# Reshaping a minibinder against a cobalt-precorrin-6B methyltransferase

The target is a putative cobalt-precorrin-6B C(15)-methyltransferase (decarboxylating) from Methanosarcinales, or possibly one domain of it. The binder is a 71-residue miniprotein with two helices. All structures and outcomes here are computed predictions, and none has been checked in the laboratory.

Target sequence: MGLRGVPTKEEVLAIALFKLALKGDDIVLDIGCGTGTVSLAVSNYVKKVVAIDRRREAIDVASAKIRGSENIELMEGEAKDLIPEIKSFNKAFVGGTGGLEDVLKLIRRCETIVVNAARIEVASQAVETMKDLRIFKEALIINVSKSYDLAGGIAFRSLNPVFMVVGGCL

Starting binder sequence: GIIAKLLIAEQKLNQAFLAIANALLYMAFGNEDVSKKERKKIRKLMKKSQDDYIAIKEEIFAEIDYYAKQL

Here is the predicted structure of the unmutated complex.
Amino acid sequence: MGLRGVPTKEEVLAIALFKLALKGDDIVLDIGCGTGTVSLAVSNYVKKVVAIDRRREAIDVASAKIRGSENIELMEGEAKDLIPEIKSFNKAFVGGTGGLEDVLKLIRRCETIVVNAARIEVASQAVETMKDLRIFKEALIINVSKSYDLAGGIAFRSLNPVFMVVGGCL
Amino acid sequence: GIIAKLLIAEQKLNQAFLAIANALLYMAFGNEDVSKKERKKIRKLMKKSQDDYIAIKEEIFAEIDYYAKQL
């Protein structure tokens, strides 16, 4: 059995990077980092990435992917338990994680937070929590359809939608 | 033919997706008079709507893949 979870699509990654508005002195959390795709992309633009996943299999895959990057720290464990131990950060990307409400409370002082949800009910929870914390900015539904060849022409096949919730203190 | 099947599938997918987007917008952004009890019911409907959408989408793409192998 391989790693579970939905890989971040390149179109979604591009939008996430734009919303994060990365700066060279940023320290970014990648919460629920999975295979490390977001962490690797972010690491090119910032001072440091701290990537968290509770699944050992995800950490193993991410470790191999980020080999050669000098500014990514991988942490295995529950995000809600690890975040208090992290000395400094000002931006966060949140993928799949348990305890989303608790995680958002812990990172609520971040300048920018991007939550990437595959499930509409998770996105709804994120919006509600961010509004309660008075850090909600916007939400997006990202629906991408990609072409494929069919009968001498092209047809389109939709990807599963992604629900992105953007928040933060600025 | 297959184009007709794609058009029917697109109509079904669009309707299912639109229902999800409208439900989320209704609960999260549009109606401030919605009680906590009503929000719980709507969120449960959201979950079911996405589950149904994914199941329908998977069925449709499996059918398309079947016919595409015959081209």
């Amino acid at each position: 059995m391989g790693l579970r979870g939905v890989p971040t699509k390149e179109e979604v990654l591009a939008i996430a990077l734009f919303k994060l508005a990365l700066k060279g002195d940023d320290i970014v959390l990648d919460i629920g980092c999975g295979t490390g795709t977001v962490s690797l992309a972010v690491s090119n633009y910032v001072k440091k990435v701290v990537a968290i996943d509770r699944r050992r299999e995800a950490i193993d895959v991410a470790s191999a992917k980020i080999r050669g990057s000098e500014n990514i720290e991988l942490m295995e464990g529950e995000a809600k338990d690890l975040i208090p131990e992290i000395k400094s950060f000002n931006k966060a990307f949140v993928g799949g994680t348990g305890g989303l409400e608790d995680v958002l409370k812990l990172i609520r002082r971040c300048e920018t937070i991007v939550v990437n949800a595959a499930r509409i009910e998770v996105a709804s929870q994120a919006v509600e929590t961010m509004k309660d914390l008075r850090i909600f900015k916007e939400a997006l539904i990202i629906n991408v359809s990609k072409s494929y060849d069919l009968a001498g022409g092209i047809a389109f096949r939709s990807l599963n939608p992604v629900f992105m919730v953007v928040g933060g203190c600025l | 033919g297959i184009i007709a099947k794609l058009l029917i599938a697109e109509q079904k997918l669009n309707q299912a997706f639109l229902a999800i987007a409208n439900a989320l917008l209704y609960m999260a952004f549009g109606n401030e008079d919605v009680s906590k009890k009503e929000r719980k019911k709507i969120r449960k409907l959201m979950k079911k709507s996405q589950d149904d959408y994914i199941a329908i989408k998977e069925e449709i793409f499996a059918e398309i893949d079947y016919y595409a192998k015959q081209l």

In the starting design, Phe17, Ile20 and Leu24 of helix 1 cover a largely hydrophobic target patch that includes Ile120, Ile141, Pro161 and Phe163. Helix 2 is more polar. Its Arg43, Asp51 and Asp65 form salt bridges with the target's Glu128, Arg119 and Arg157, respectively, while its Gln50 and Lys57 hydrogen-bond to the target's backbone.

Each mutant carries one replacement in the binder and is compared with the working design, the best one found up to that point.

## The patch at Ile120 and Phe163

Ile20Arg puts a long, charged side chain in place of an isoleucine that rests against the target's Ile120 and Phe163. Predicted affinity is lower. The model cannot place this mutant with confidence, so its contacts are unknown, but a charge is plausibly hard to accommodate against two nonpolar residues. Ile20 stays.

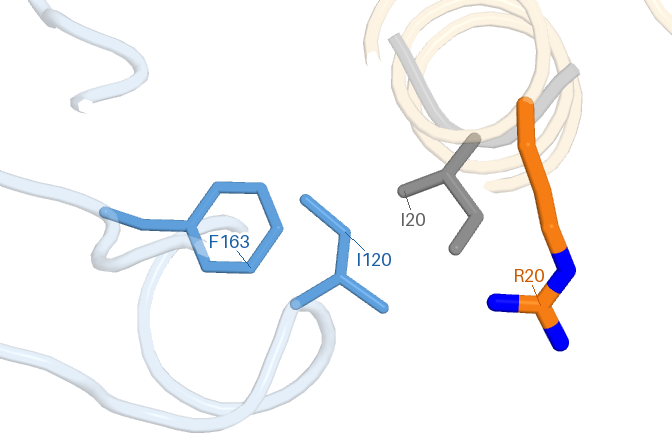
Ile20Arg beside target Ile120 and Phe163, with the old side chain in gray, the new one in orange and target residues in blue. These views use one predicted model apiece and draw its polar contacts as dashes; the description keeps to bonds found in a majority of the models.

Ile20Val shortens the same isoleucine, in contact with target Ile120 and Phe163, by one carbon. This mutant ranks far higher and becomes the working design. Val20 itself makes no lasting contact with the target, and the binder shifts. Its Leu7 now lies against target Leu150 and Ala155, and its Glu10 hydrogen-bonds to Ser158, while its Leu24 leaves Ile120 and its Lys57 lets go of Asn160. The likely explanation is that a smaller side chain lets the whole helix settle into a better position.

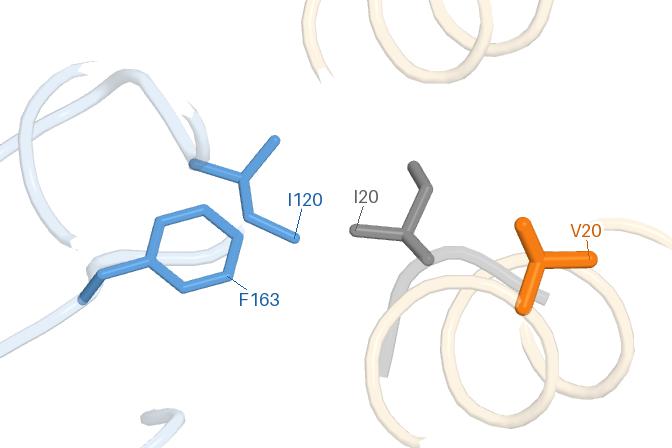
Ile20Val, shown with target Ile120 and Phe163.

## Around Leu150 and Arg157

Near the binder's N-terminus, Ile3Leu changes the branching of a residue that only grazes target Leu150. The ranking is about the same. Leucine brushes both Leu150 and Ala151, probably too lightly to matter, and the working design keeps Ile3.

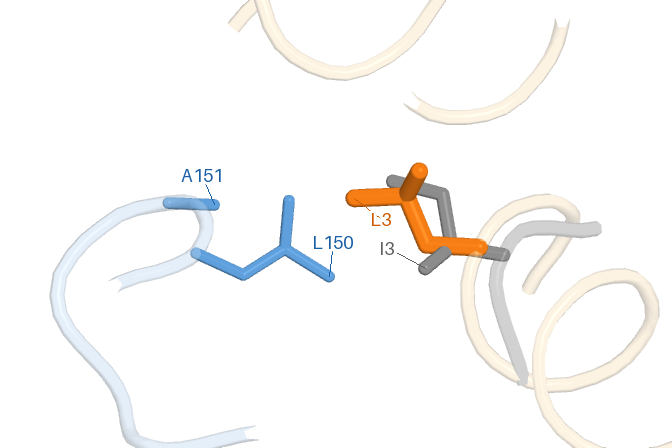
Ile3Leu, shown with target Leu150 and Ala151.

On helix 2, Phe61Met exchanges a ring that lies against target Arg157 for a flexible chain. By the model, the mutant is far less likely to bind, and it is set aside. No reliable placement emerges, which leaves no contacts to explain the drop.

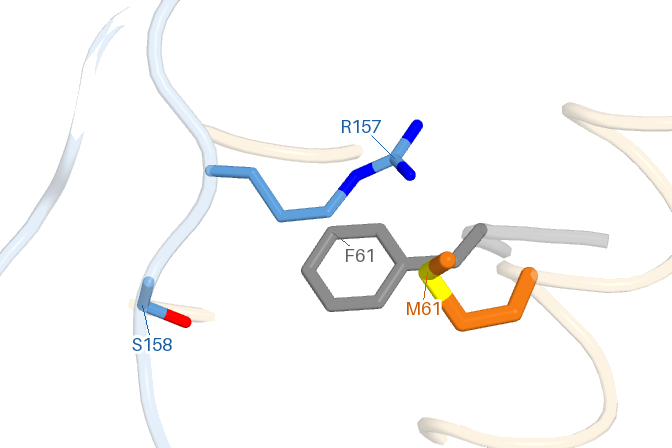
Phe61Met, shown with target Arg157 and Ser158.

Leu71Ser makes the binder's C-terminal residue small and polar, where leucine now has only a glancing contact with target Ala151. Predicted affinity is essentially unchanged. Serine touches Ala151 just as lightly, suggesting that this end of the chain contributes little. Leu71 is retained.

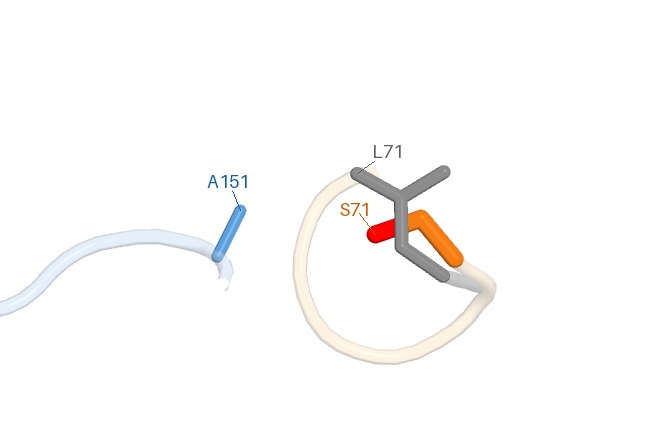
Leu71Ser, shown with target Ala151.

## The target helix that begins at Ile120

Leu25Phe enlarges a helix 1 residue that sits against target Ile120. Predicted affinity is higher, and this becomes the working design, carrying both Val20 and Phe25. The ring keeps the Ile120 contact and extends to Ser124, one turn along the target helix. The broader coverage appears to outweigh the loss of a salt bridge between binder Arg39 and target Glu128.

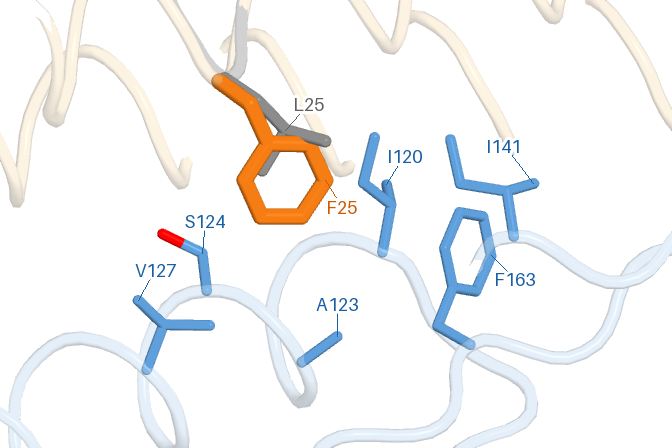
Leu25Phe, shown with target Ile120, Ala123, Ser124, Val127, Ile141 and Phe163.

Phe25Arg then trades that ring, which spans target Ile120 and Ser124, for a positive charge. The mutant ranks far lower. Arginine finds no stable partner and the binder moves. Its Leu24 meets target Ile120 and Ile141 and its Met27 meets Ser124, but its Leu7, Glu10 and Phe17 lose their contacts with Ala155, Ser158 and Pro161, respectively. Position 25 seems to need a hydrophobic side chain to hold the arrangement, so Phe25 stays.

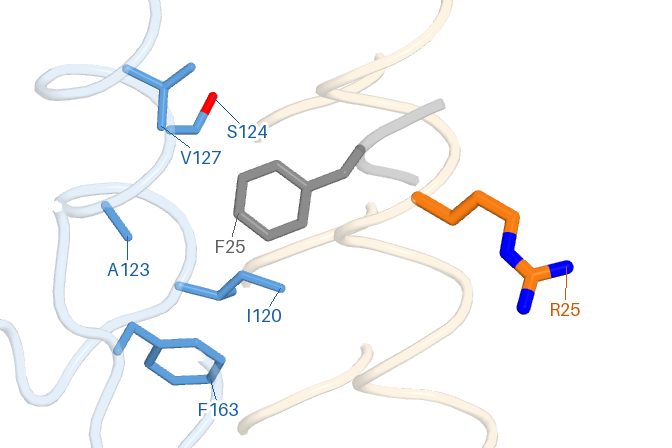
Phe25Arg, shown with target Ile120, Ala123, Ser124, Val127 and Phe163.

## The target's strands

Ile64Pro replaces a helix 2 residue that leans on target Leu150. The model finds this mutant less likely to bind. Proline does not maintain the contact, and the binder also loses the packing of Leu7 on target Ala155 and the hydrogen bonds from Glu10 and Lys57 to Ser158. Because proline lacks the backbone NH that a helix relies on, a local distortion could explain these wider losses. Ile64 remains.

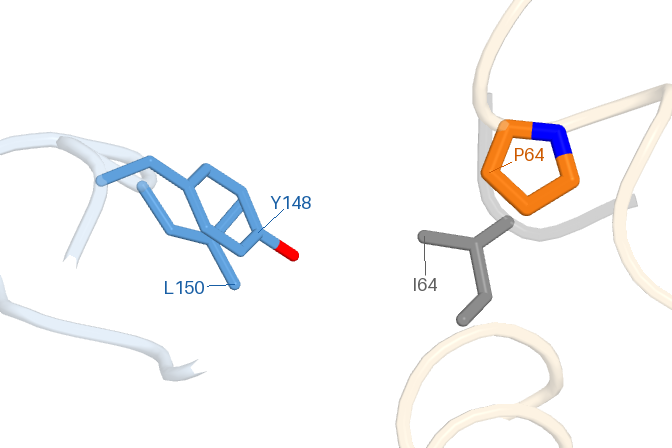
Ile64Pro, shown with target Tyr148 and Leu150.

Phe61Trp places a larger ring where the binder's phenylalanine meets target Arg157. The mutant ranks about level with the working design. Tryptophan keeps that contact and reaches target Tyr148, which also gains a hydrogen bond with binder Asp65. Extra contacts do not always bring a predicted benefit, and the replacement is not adopted.

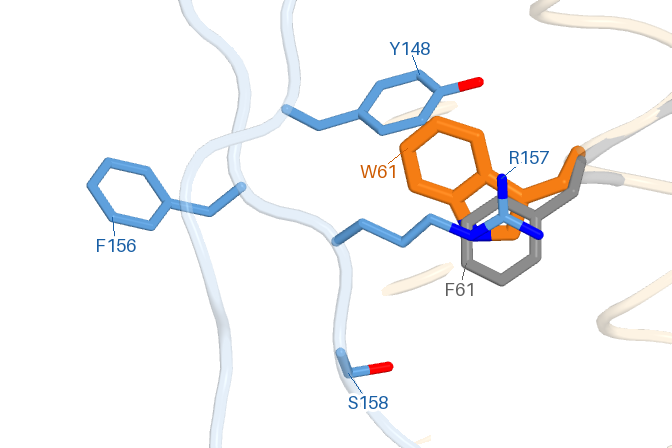
Phe61Trp, shown with target Tyr148, Phe156, Arg157 and Ser158.

Glu10Tyr swaps the helix 1 glutamate that hydrogen-bonds to target Ser158 for an aromatic residue. The result is a lower predicted affinity. Tyrosine lies against Arg157 and Ser158 and bonds to the Ser158 backbone, while binder Phe61 gains contact with Tyr148. However, binder Lys57 no longer packs against Ser158 or bonds to the Leu159 backbone. The ring may crowd this polar site, although other mutants will show that losing those Lys57 contacts need not be costly. Glu10 is kept.

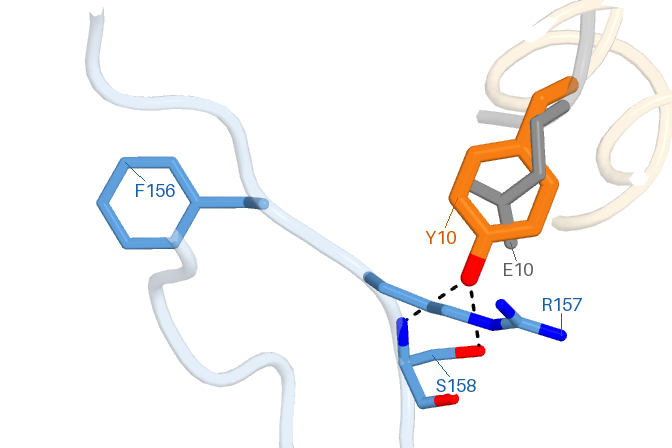
Glu10Tyr, shown with target Phe156, Arg157 and Ser158.

Ala21Arg lengthens a small helix 1 residue that just reaches target Ile120 and Ile141. Predicted affinity is much lower. Arginine makes no consistent contact, and the binder is displaced. Its Leu24 moves onto target Ile120, Ile141 and Phe163, while its Leu7 leaves Ala155, its Glu10 leaves Ser158 and its Phe17 leaves Phe163. There is probably little room here for a large, charged group, though size and charge cannot be told apart from this mutant. Ala21 stays.

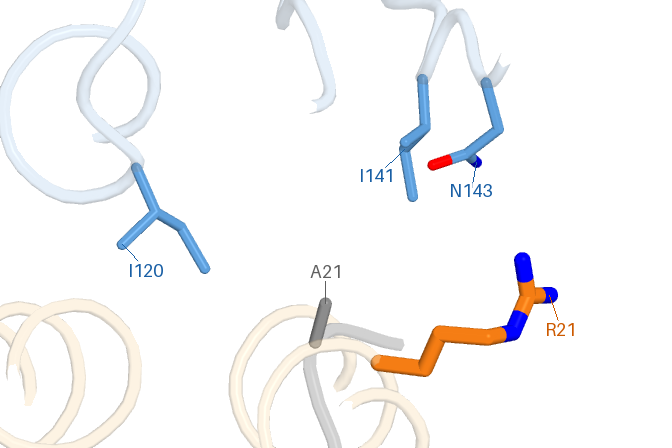
Ala21Arg, shown with target Ile120, Ile141 and Asn143.

Ile64Leu substitutes an isomer for the isoleucine resting on target Leu150. The ranking hardly moves. Leucine only skims Tyr148 and Leu150, while binder Asn14 gains contact with target Ser158 and binder Phe25 with Phe163. Since looser packing is tolerated, the earlier penalty for proline more likely reflects its effect on the helix. The working design keeps Ile64.

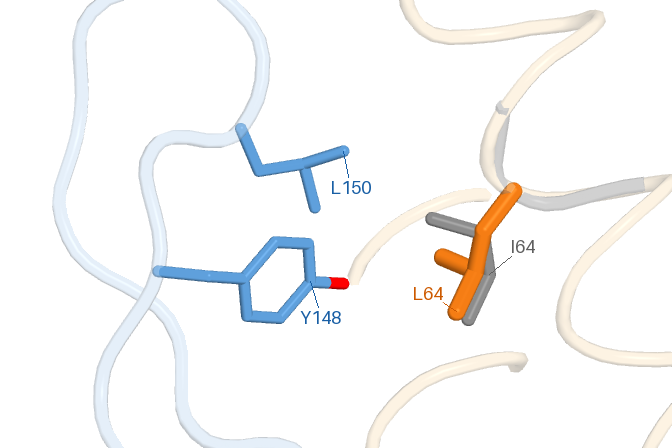
Ile64Leu, shown with target Tyr148 and Leu150.

Phe61Glu sets a negative charge where the ring lies against target Arg157. By the model, binding is about as likely as before. Glutamate packs against the arginine and forms a salt bridge with it, but binder Glu10 and Lys57 lose their side-chain hydrogen bonds to Ser158, and Lys57 also loses its bond to the Leu159 backbone. The gain and losses may cancel, and Phe61 is retained.

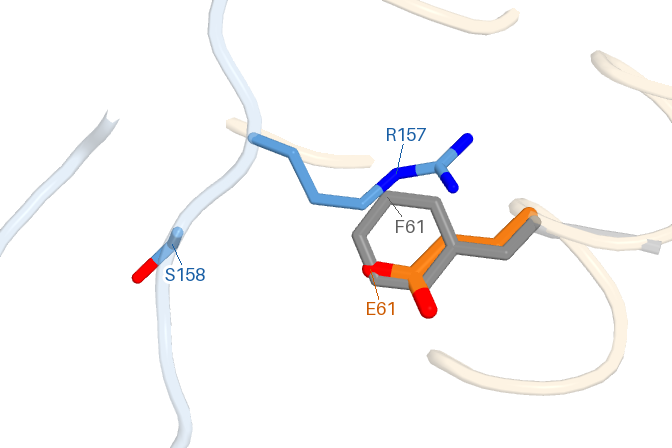
Phe61Glu, shown with target Arg157 and Ser158.

Phe61Met again removes the ring from target Arg157, this time in a design that carries Phe25. Predicted affinity is about the same, and the replacement is not kept. Methionine packs against Arg157. Binder Glu10 gains a bond to the Ser158 backbone, while Lys57 loses its packing on Ser158 and its bond to the Leu159 backbone. The contrast with the earlier large drop suggests that Phe25 steadies the interface enough to tolerate the change, though the contacts do not establish this.

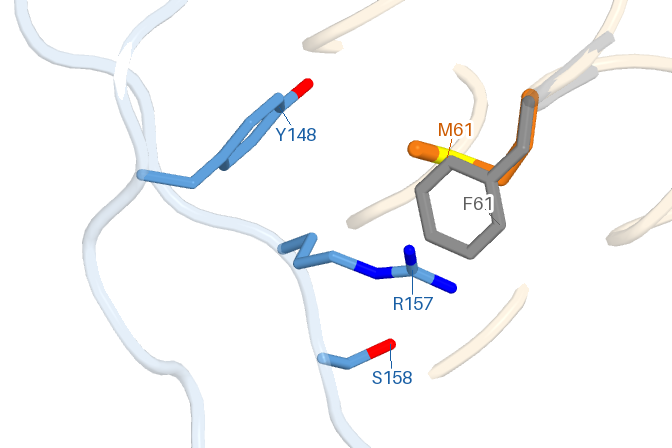
Phe61Met, shown with target Tyr148, Arg157 and Ser158.

## The Arg119 loop and the Ile141 strand

Gln50Phe replaces a helix 2 glutamine that hydrogen-bonds to the backbone of target Ala118 and Ile120 and lies against Arg119 and Ile120. The mutant ranks neither clearly higher nor lower. The ring cannot make those bonds, but it keeps the packing and adds target Phe163, while binder Ile54 meets Asn160. Binder Phe17, Lys47 and Ala68 lose contacts with Pro161, Arg119 and Leu150, respectively. New nonpolar contact seems roughly to make up for what is lost, and Gln50 stays.

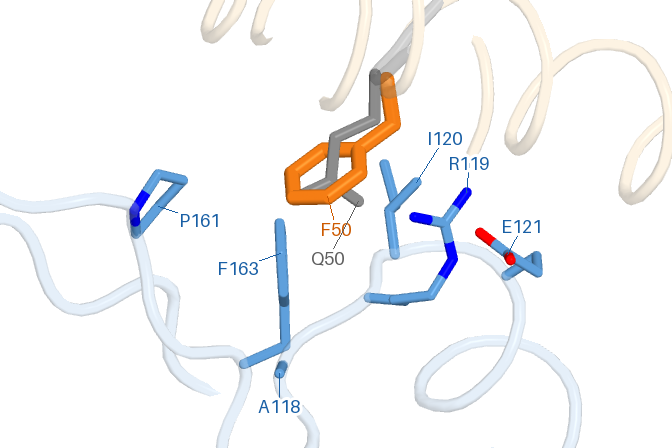
Gln50Phe, shown with target Ala118, Arg119, Ile120, Glu121, Pro161 and Phe163.

Leu18Ala trims a helix 1 side chain that lightly touches target Ile141 and Asn143. There is no appreciable change in predicted affinity. Alanine has no steady contact, binder Arg39 takes over from Lys36 in a salt bridge with target Glu128, and binder Lys57 bonds to Asn160. Leu18 appears to contribute little, but with nothing gained it is left in place.

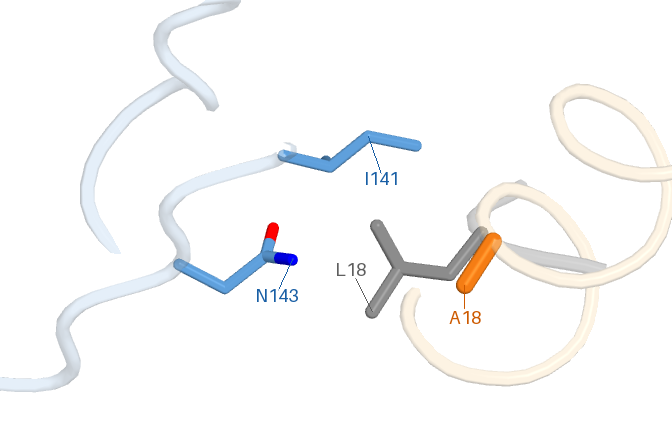
Leu18Ala, shown with target Ile141 and Asn143.

## What the target asks of a binder

The best design overall carries Ile20Val and Leu25Phe. It ranks far higher than the starting design, and the model is confident in its interface.

Final binder sequence: GIIAKLLIAEQKLNQAFLAVANALFYMAFGNEDVSKKERKKIRKLMKKSQDDYIAIKEEIFAEIDYYAKQL

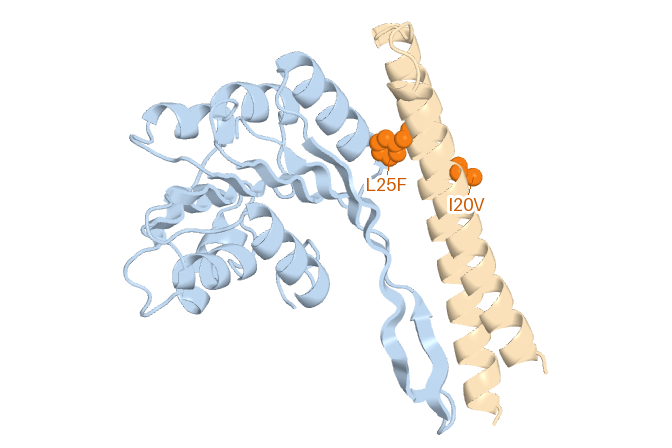
The final complex, with the target in pale blue, the binder in pale orange and the changed side chains, Val20 and Phe25, as orange spheres.

The predictions favor a close hydrophobic fit along helix 1. Position 20 does best with valine, position 21 with alanine rather than arginine, and position 25 with phenylalanine spanning target Ile120 and Ser124. Binder Leu7 on target Leu150 and Ala155, Phe17 on Pro161 and Phe163, and Phe29 near Val127 extend this face, although those positions were not varied.

Polar contacts border the hydrophobic face. Binder Glu10, which is preferred over tyrosine, joins Lys57 at target Ser158. Binder Lys36 and Arg43 pair with target Glu128, and binder Asp51 with Arg119, though these pairs were not tested directly. Positions 3, 18, 50 and 71 tolerate the alternatives tried, and with Phe25 present, position 61 accepts an aromatic ring, methionine or glutamate against target Arg157.

The predictions disfavor arginine at positions 20, 21 and 25, which face the patch around target Ile120, and proline at position 64, where isoleucine or leucine serves about equally well.